# A nanobody against a CatB-related O-acetyltransferase

The binder covered a mixed surface on the CatB-related O-acetyltransferase of Enterocloster lavalensis: a valine-rich patch bordered by aromatic residues, a neighbouring basic stretch, and a helical edge carrying serines and acidic residues.

Target sequence: MNNDTVPYGKVTIGNDVWIGQYAVILPSCKHIGDGAVIGAGSIVTKDVPDYAVVVGNPAKIRKYRYTEEQIQQIKATRWWDWDVEYLKKNASALSDLELLLALSSQKHPE

Starting nanobody sequence: EVQLVESGGGLVQPGGSLRLSCAASGFILSLADIAWFRQAPGKEREGVSGIDAKDGSTYYADSVKGRFTISSDNAKNTVYLQMNSLRPEDTAVYYCARMMFVDSDYLSPLDAKYWGKGTLVTVSS

Predicted starting complex, target first:
């Protein structure tokens, strides 16, 4: 028996993803990157890059949440390597750039 | 905590002007998307105007283009809506919202993250 439990096959969804109301993710989408935003009512047919905002039917990239430099700062935190319990306590940081960068500059468990 | 406080509403005659303010706290405006929505009695909340404070791109509903101007003052963490040539049809409670995004062709209340409590604008002779 197939192990797929999602209606549209297997998809990986990153952290801090916003999926708008009435959005549809088609089986052709295999990955939705960290920080992605899918606008309400959008039909996602392809992978969504990290921090991309996609809208429409078919959904297309309209913009990125942050500049390339800011995205590089976020990636430099390597927040995906941080201790899970620490991340749970500080989950709001994954949607707040300044808080994330401040926590990254502090000593934190990994 | 995120707060959005609208001000500047009031009673004005047709053809008049008002400037609404949305004072933001709990986040950095220059990294955010902000929009104005309005809700007239018996109607659904509709998008009026939005701004991506990061790059200055804006949205205007067709019904307000050329009459309303959205702007931001990042130093004051405040977004403004200058409303000129007001009509009775502009009568509504105006809400400021922090958006997940603002796009030049699209603005939906379903994409709002946080809402202010609103300020009433009445356009009547």
């Amino acid at each position: 028996m197939n192990n797929d439990t999602v209606p549209y096959g297997k998809v990986t969804i990153g952290n801090d993803v916003w999926i708008g109301q009435y959005a549809v993710i088609l089986p052709s989408c295999k990955h939705i990157g960290d920080g992605a935003v899918i606008g309400a009512g959008s039909i996602v047919t392809k992978d969504v890059p990290d921090y991309a905002v996609v809208v429409g039917n078919p959904a297309k990239i309209r913009k990125y949440r942050y500049t390339e430099e800011q995205i590089q700062q976020i990636k430099a935190t390597r927040w995906w390597d941080w201790d899970v319990e620490y991340l749970k306590k500080n989950a709001s940081a994954l949607s707040d750039l300044e808080l994330l960068l401040a926590l990254s500059s502090q000593k934190h468990p990994e | 905590e995120v707060q959005l406080v609208e001000s500047g509403g009031g009673l004005v005659q047709p053809g008049g002007s008002l400037r609404l303010s949305c004072a933001a706290s709990g986040f950095i405006l220059s990294l955010a998307d902000i929009a104005w929505f309005r809700q007239a009695p018996g109607k659904e909340r509709e998008g009026v105007s939005g701004i991506d404070a990061k790059d200055g791109s804006t949205y205007y509903a067709d019904s307000v283009k050329g009459r309303f101007t959205i702007s931001s003052d990042n130093a004051k963490n405040t977004v403004y809506l200058q409303m000129n040539s007001l009509r009775p049809e502009d009568t509504a409670v105006y809400y400021c919202a922090r958006m997940m995004f603002v796009d030049s062709d699209y603005l939906s209340p379903l994409d709002a993250k946080y809402w202010g409590k609103g300020t009433l604008v009445t356009v009547s002779s």

All structures and binding outcomes described here were computed, not measured. Residues are numbered sequentially along each chain, without an antibody numbering scheme.

In the starting model, CDR3 lay across the target's Trp18, Val37, Ala40, Val53 and Val55 and reached its Arg62. Aspartates from CDR1 and CDR2 met target Lys63, and CDR1 also touched target Glu98 on the helical edge. Each design was made from the current lead, initially the starting nanobody.

## The Ala40 loop and the CDR1 contacts

The binder with Y106G, L110A and D111Y was predicted to be a weaker hit than the starting design. Its Tyr106 and Asp111 had hydrogen-bonded to the backbone of target Ala40, while its Leu110 lay against target Tyr22 and Ala40. The variant could not be placed reliably, so lost packing from the shortened side chains was only a plausible explanation.

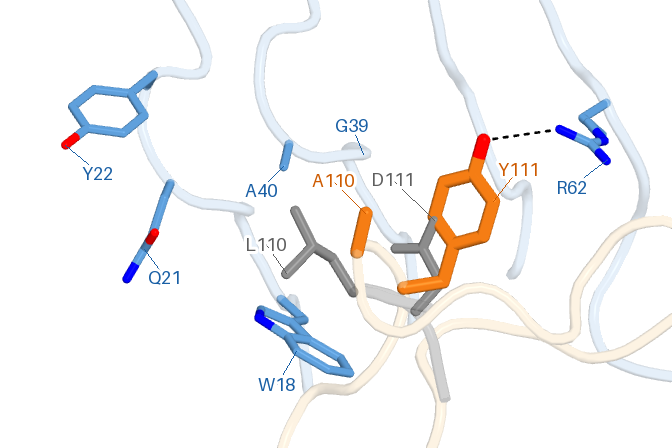
D111Y and L110A near target Trp18, Tyr22 and Ala40, with old side chains in gray, new ones in orange and target residues in blue. The close-ups each come from a single predicted structure, whose polar contacts are dashed; some don't hold up in repeat predictions, and the text doesn't count them.

F27W and D33E gave what was likely a better binder, which became the current lead. Binder Trp27 rested against target Asp96, where phenylalanine had made no lasting contact, and Glu33 kept the salt bridge to target Lys63. Binder Lys113 also gained a hydrogen bond to target Ser95. The larger ring, the longer acid or both may have helped.

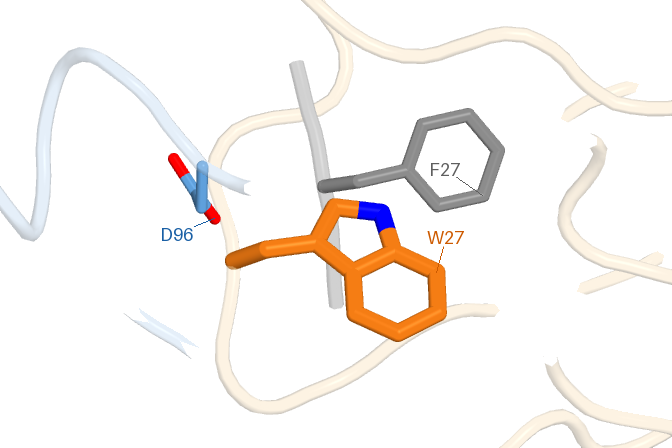
F27W beside target Asp96.

## The valine patch and Lys63

Once I28L, F101M and L110F were made, the predicted interaction was severely undermined. Binder Phe101 had covered target Val37, Gly39, Val53 and Val55, with Ile28 against target Glu98 and Leu110 against target Tyr22 and Ala40. A flexible methionine may have replaced the flat ring poorly, but no dependable model emerged to test that idea.

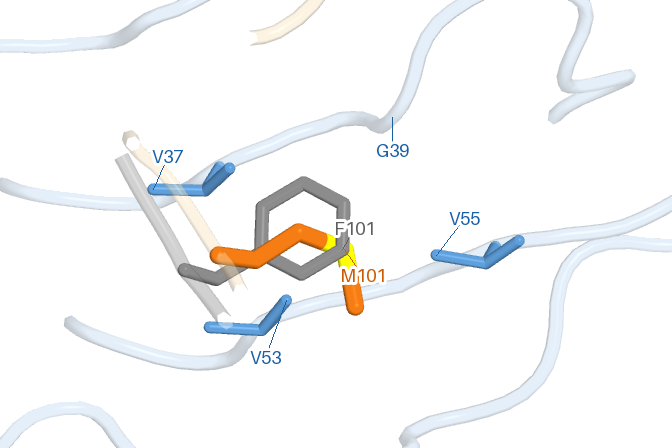
F101M among target Val37, Gly39, Val53 and Val55.

The design carrying E33Y and Y114I was a weaker predicted hit than the current lead. Binder Tyr33 only grazed target Lys63 and Arg65, giving up the salt bridge, and Ile114 lost the tyrosine's faint contact with the helical edge. The contacts of binder Ile28 and Lys113 with that edge also disappeared. Removing a negative charge beside the lysine was a likely contributor.

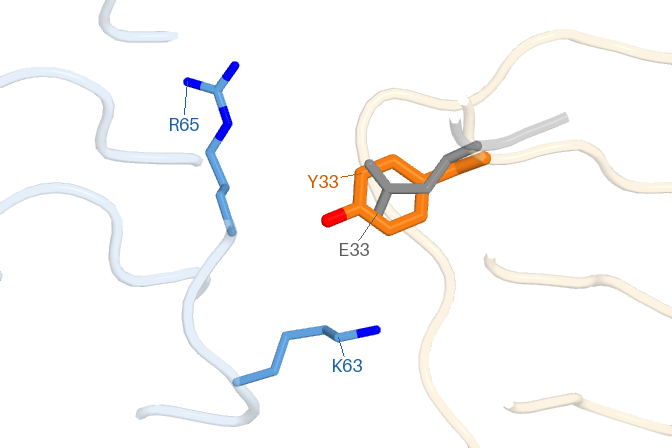
E33Y beside target Lys63 and Arg65.

M100W, V102E and Y106V produced what was expected to be a far poorer binder. In the lead, Met100 sat against target Trp18 and Val37, Val102 made a backbone hydrogen bond to target Lys63, and Tyr106 reached target Ala40 and Val55. The new binding arrangement was uncertain, though added bulk and charge beside a nonpolar patch could both have been costly.

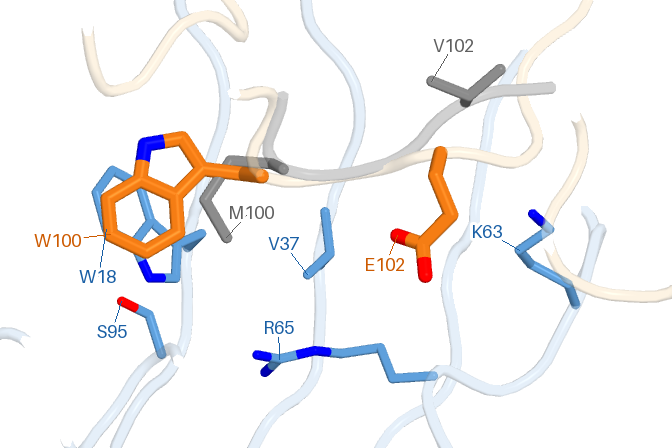
M100W and V102E, laid onto the earlier design's pose, near target Trp18, Val37, Lys63 and Arg65.

## CDR1 and the flanks of the valine patch

With W27F and P109A, the modelled interaction was preserved at about the level of the current lead, which was retained. Binder position 27 lost its contact with target Asp96, but binder Leu31 settled there, perhaps compensating. The bond from binder Lys113 to target Ser95 lapsed, and position 109 made no lasting contact in either form. The tryptophan therefore seemed dispensable in this setting.

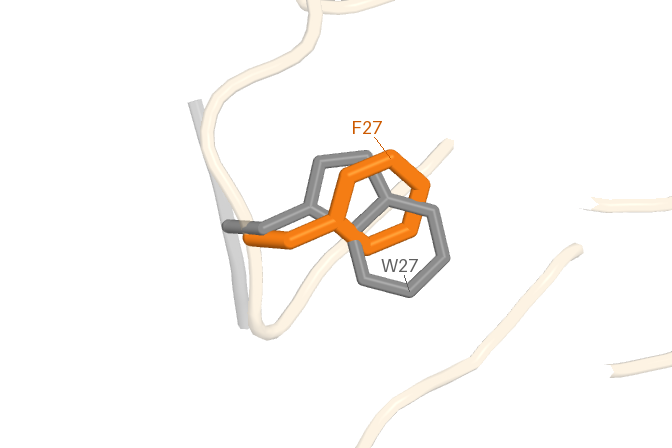
W27F, with the old binder laid onto the new pose.

The binder with D52E and D111E was computed to be a weaker hit. Its Glu52 still paired with target Lys63, and its Glu111 still bonded to the backbone of target Ala40, but the nanobody sat differently. The longer acids may have kept those bonds only at the expense of the overall fit.

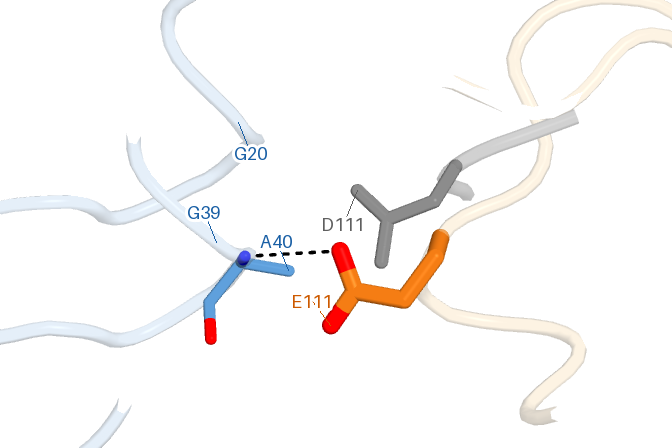
D111E near target Gly20, Gly39 and Ala40.

W27F, E33D, Y106G and L110A together were predicted to give a poorer binder than the current lead. Binder Gly106 lost the tyrosine's contacts with target Ala40 and Val55, and Ala110 left target Tyr22 and scarcely reached Ala40. Binder Asp33 kept its salt bridge, while contacts with target Asp96 and Ser95 were lost. Reduced CDR3 packing probably mattered, but this design also undid the earlier CDR1 gain.

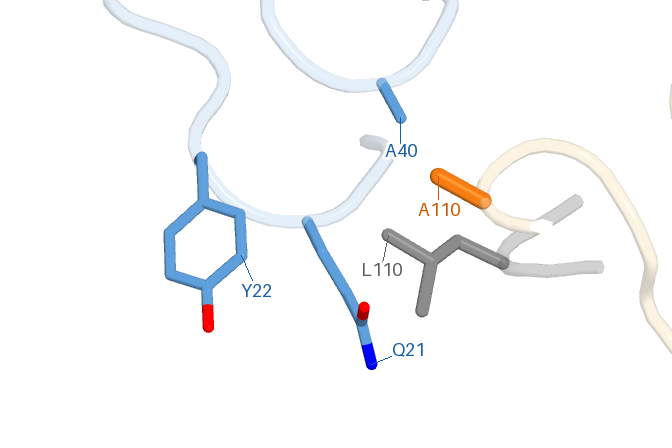
L110A beside target Gln21, Tyr22 and Ala40.

## The surface around Trp18

After I28S, M100F and Y114F, the predicted interaction was strengthened, and all three were carried forward. Binder Phe100 lay against target Trp18, whereas methionine had touched both Trp18 and Val37. Binder Ser28 gave up target Glu98 for a light touch on Ser95, and neither Phe114 nor Lys113 of the binder held a steady contact. Pairing two aromatic rings may have helped, but the contacts, mostly losses, did not clearly explain the gain.

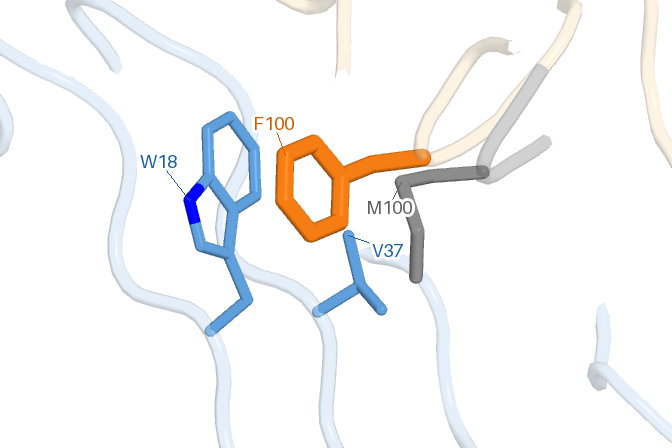
M100F next to target Trp18 and Val37.

The design with D52E, F100P, V102F and D111I was a much weaker predicted hit. The replaced residues had held target Lys63, Trp18 and Ala40, and no trustworthy placement was found for the variant. Proline removes the aromatic surface and restricts the backbone, while an isoleucine side chain cannot hydrogen-bond, so several causes were possible.

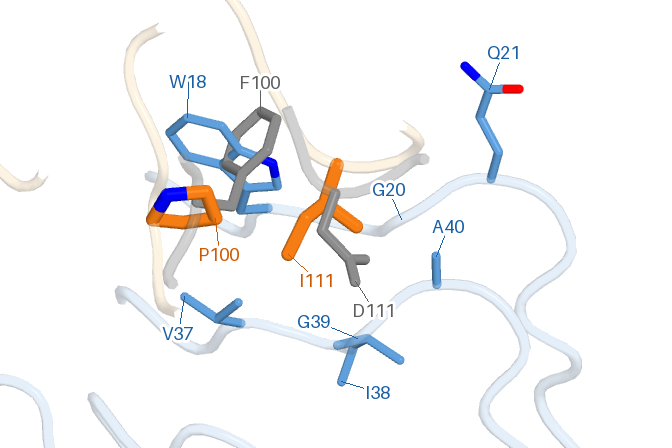
D111I and F100P near target Trp18, Val37, Gly39 and Ala40.

## The basic strand and the helical edge

G26R, D103L, L107I and K113Q yielded a better predicted binder, which took over as the current lead. Binder position 103 exchanged a salt bridge with target Arg62 for leucine packing against target Val55, Arg62 and Lys63. Arginine and lysine have long hydrocarbon stems, which may explain why a nonpolar residue suited this basic site.

Binder Arg26 and Gln113 only brushed target Ser92 and Ser95, respectively, and Ile107 made no persistent contact. Target Asp96 gained packing from binder Trp27 and a backbone hydrogen bond from Ser28, while binder Arg98 bonded to the backbone of target Ser95. The improvement could have come from either region.

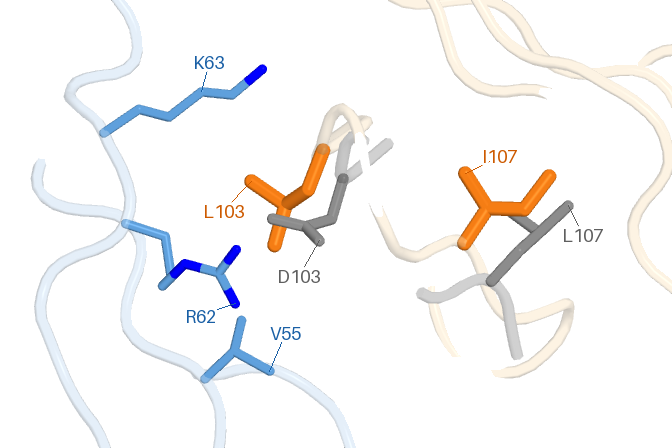
D103L and L107I, with target Val55, Arg62 and Lys63.

Once D52A and D105S were introduced, the computed interaction was undermined. Binder Ala52 hardly reached target Lys63, and Ser105 made a hydrogen bond to target Arg62 in place of a salt bridge. Binder Asp55 picked up the lysine, while Trp27 came off target Asp96. The replacement ion pair apparently did not make up for the losses.

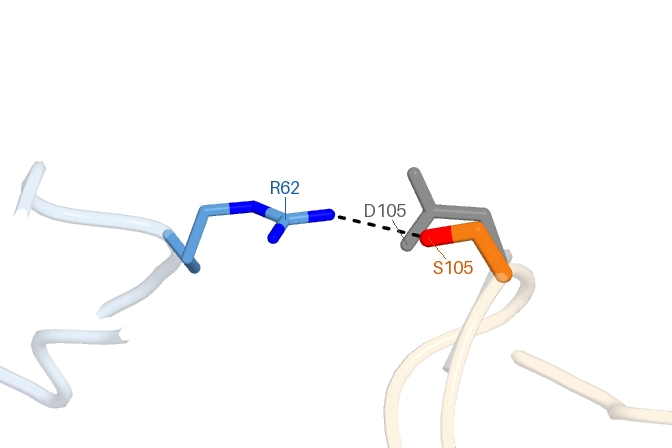
D105S beside target Arg62.

The binder with S28R, R98V and F100D was predicted to be a far weaker hit. Its Arg28 formed a salt bridge with target Asp96, but Val98 lost target Ser95 and Trp27 lost target Asp96. Binder Asp100 still touched target Trp18 and hydrogen-bonded to it, and binder Leu31 and Lys54 gained packing. These new contacts may have been outweighed by the missing Arg98 or by the cost of stripping water from an acid beside nonpolar residues.

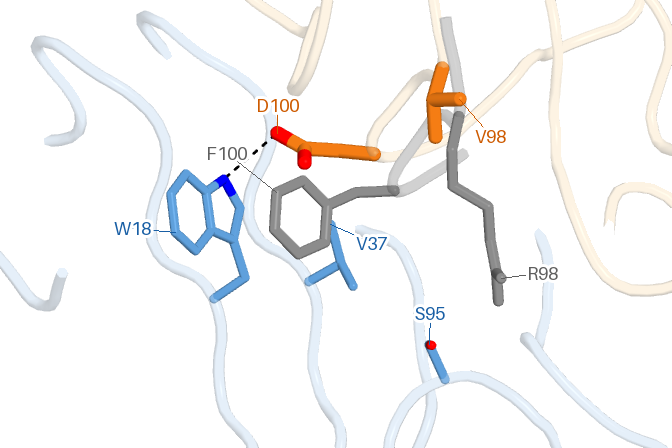
F100D and R98V with target Trp18, Val37 and Ser95.

## The nonpolar centre and its rim

F101Y and L103T made for a poorer predicted binder than the current lead. Binder Tyr101 covered the same target residues as phenylalanine, while Thr103 kept target Arg62 but lost Val55 and Lys63. Threonine's shorter reach was the visible change, although a tyrosine hydroxyl among valines might also have carried a cost.

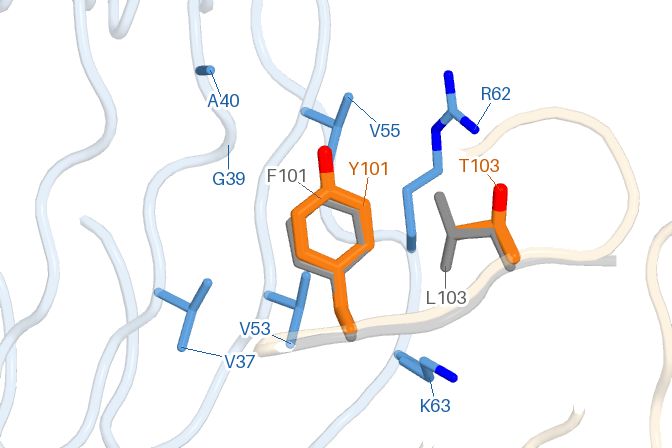
F101Y and L103T against target Val37, Val53, Val55, Arg62 and Lys63.

With F101I and D111Y in place, the modelled interaction was greatly weakened. Binder Ile101 touched target Val53 and Lys63 but no longer covered Val37, Gly39 or Val55. Binder Tyr111 kept the contacts with target Trp18 and Ala40 and added Gly39, while binder Leu110 lost its hold on Ala40. Uncovering the valine patch was a likely cause, possibly compounded by crowding from the tyrosine.

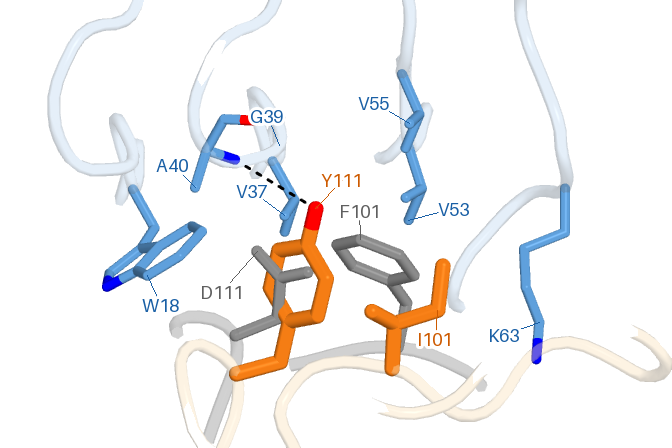
F101I and D111Y among target Trp18, Val37, Gly39, Ala40, Val53 and Val55.

The design bearing D52E and F100L was computed to be a weaker hit. Binder Glu52 retained the salt bridge to target Lys63, and Leu100 still lay against target Trp18, so the contacts alone did not account for the result. A subtler preference for the shorter acid or the aromatic ring was possible.

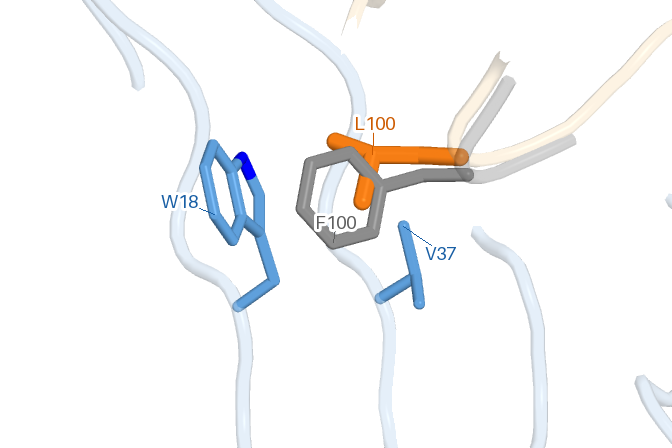
F100L beside target Trp18 and Val37.

L31T, E33D, R98Y and L110M were expected to give a poorer binder, and the current lead stood. Binder Thr31 lost the leucine's packing against target Leu97. Binder Asp33 and Tyr98 kept their predecessors' contacts, Met110 additionally reached target Gln21, and Trp27 gained target Ser92. The broken leucine pairing was the clearest loss, though its effect was not isolated.

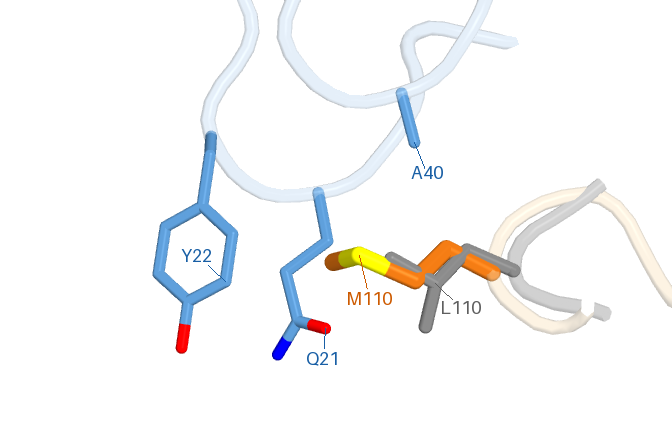
L110M near target Gln21, Tyr22 and Ala40.

## The interface as a whole

The best design combined G26R, F27W, I28S, D33E, M100F, D103L, L107I, K113Q and Y114F. It was predicted to be a far better binder than the starting nanobody, with moderate confidence in the modelled interface.

Final nanobody sequence: EVQLVESGGGLVQPGGSLRLSCAASRWSLSLAEIAWFRQAPGKEREGVSGIDAKDGSTYYADSVKGRFTISSDNAKNTVYLQMNSLRPEDTAVYYCARMFFVLSDYISPLDAQFWGKGTLVTVSS

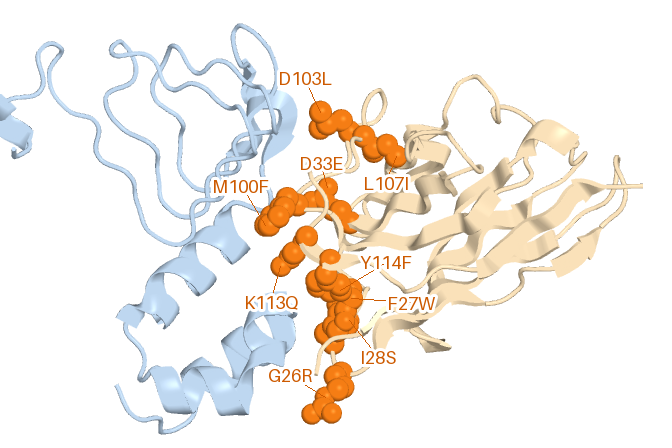
The whole final complex, with the target in pale blue, the binder in pale orange and side chains that differ from the start as orange spheres.

The predictions favored a nonpolar CDR3 centre: Phe101 across the target's valine patch, Phe100 against target Trp18, and Leu103 along target Val55, Arg62 and Lys63. Beside it, the binder's sizeable Tyr106 and Leu110 covered target Val55, Tyr22 and Ala40, and its Val102 backbone bonded to target Lys63.

Around that centre they favored acids, with binder Glu33 and Asp52 on target Lys63, Asp105 on target Arg62, and Asp111 on the backbone of target Ala40. The target's helical edge, from Ser95 to Glu98, took packing from binder Trp27 and Leu31 and hydrogen bonds from binder Ser28, Ser30 and Arg98.

The predictions disfavored designs that replaced binder Phe100 or Phe101, shrank positions 106 and 110, neutralized the acids at 33, 52 or 105, or enlarged Asp52 or Asp111. Because substitutions always came in groups, each of these preferences is an inference. Taken together, they favored keeping the nonpolar patch covered and placing charge at its rim.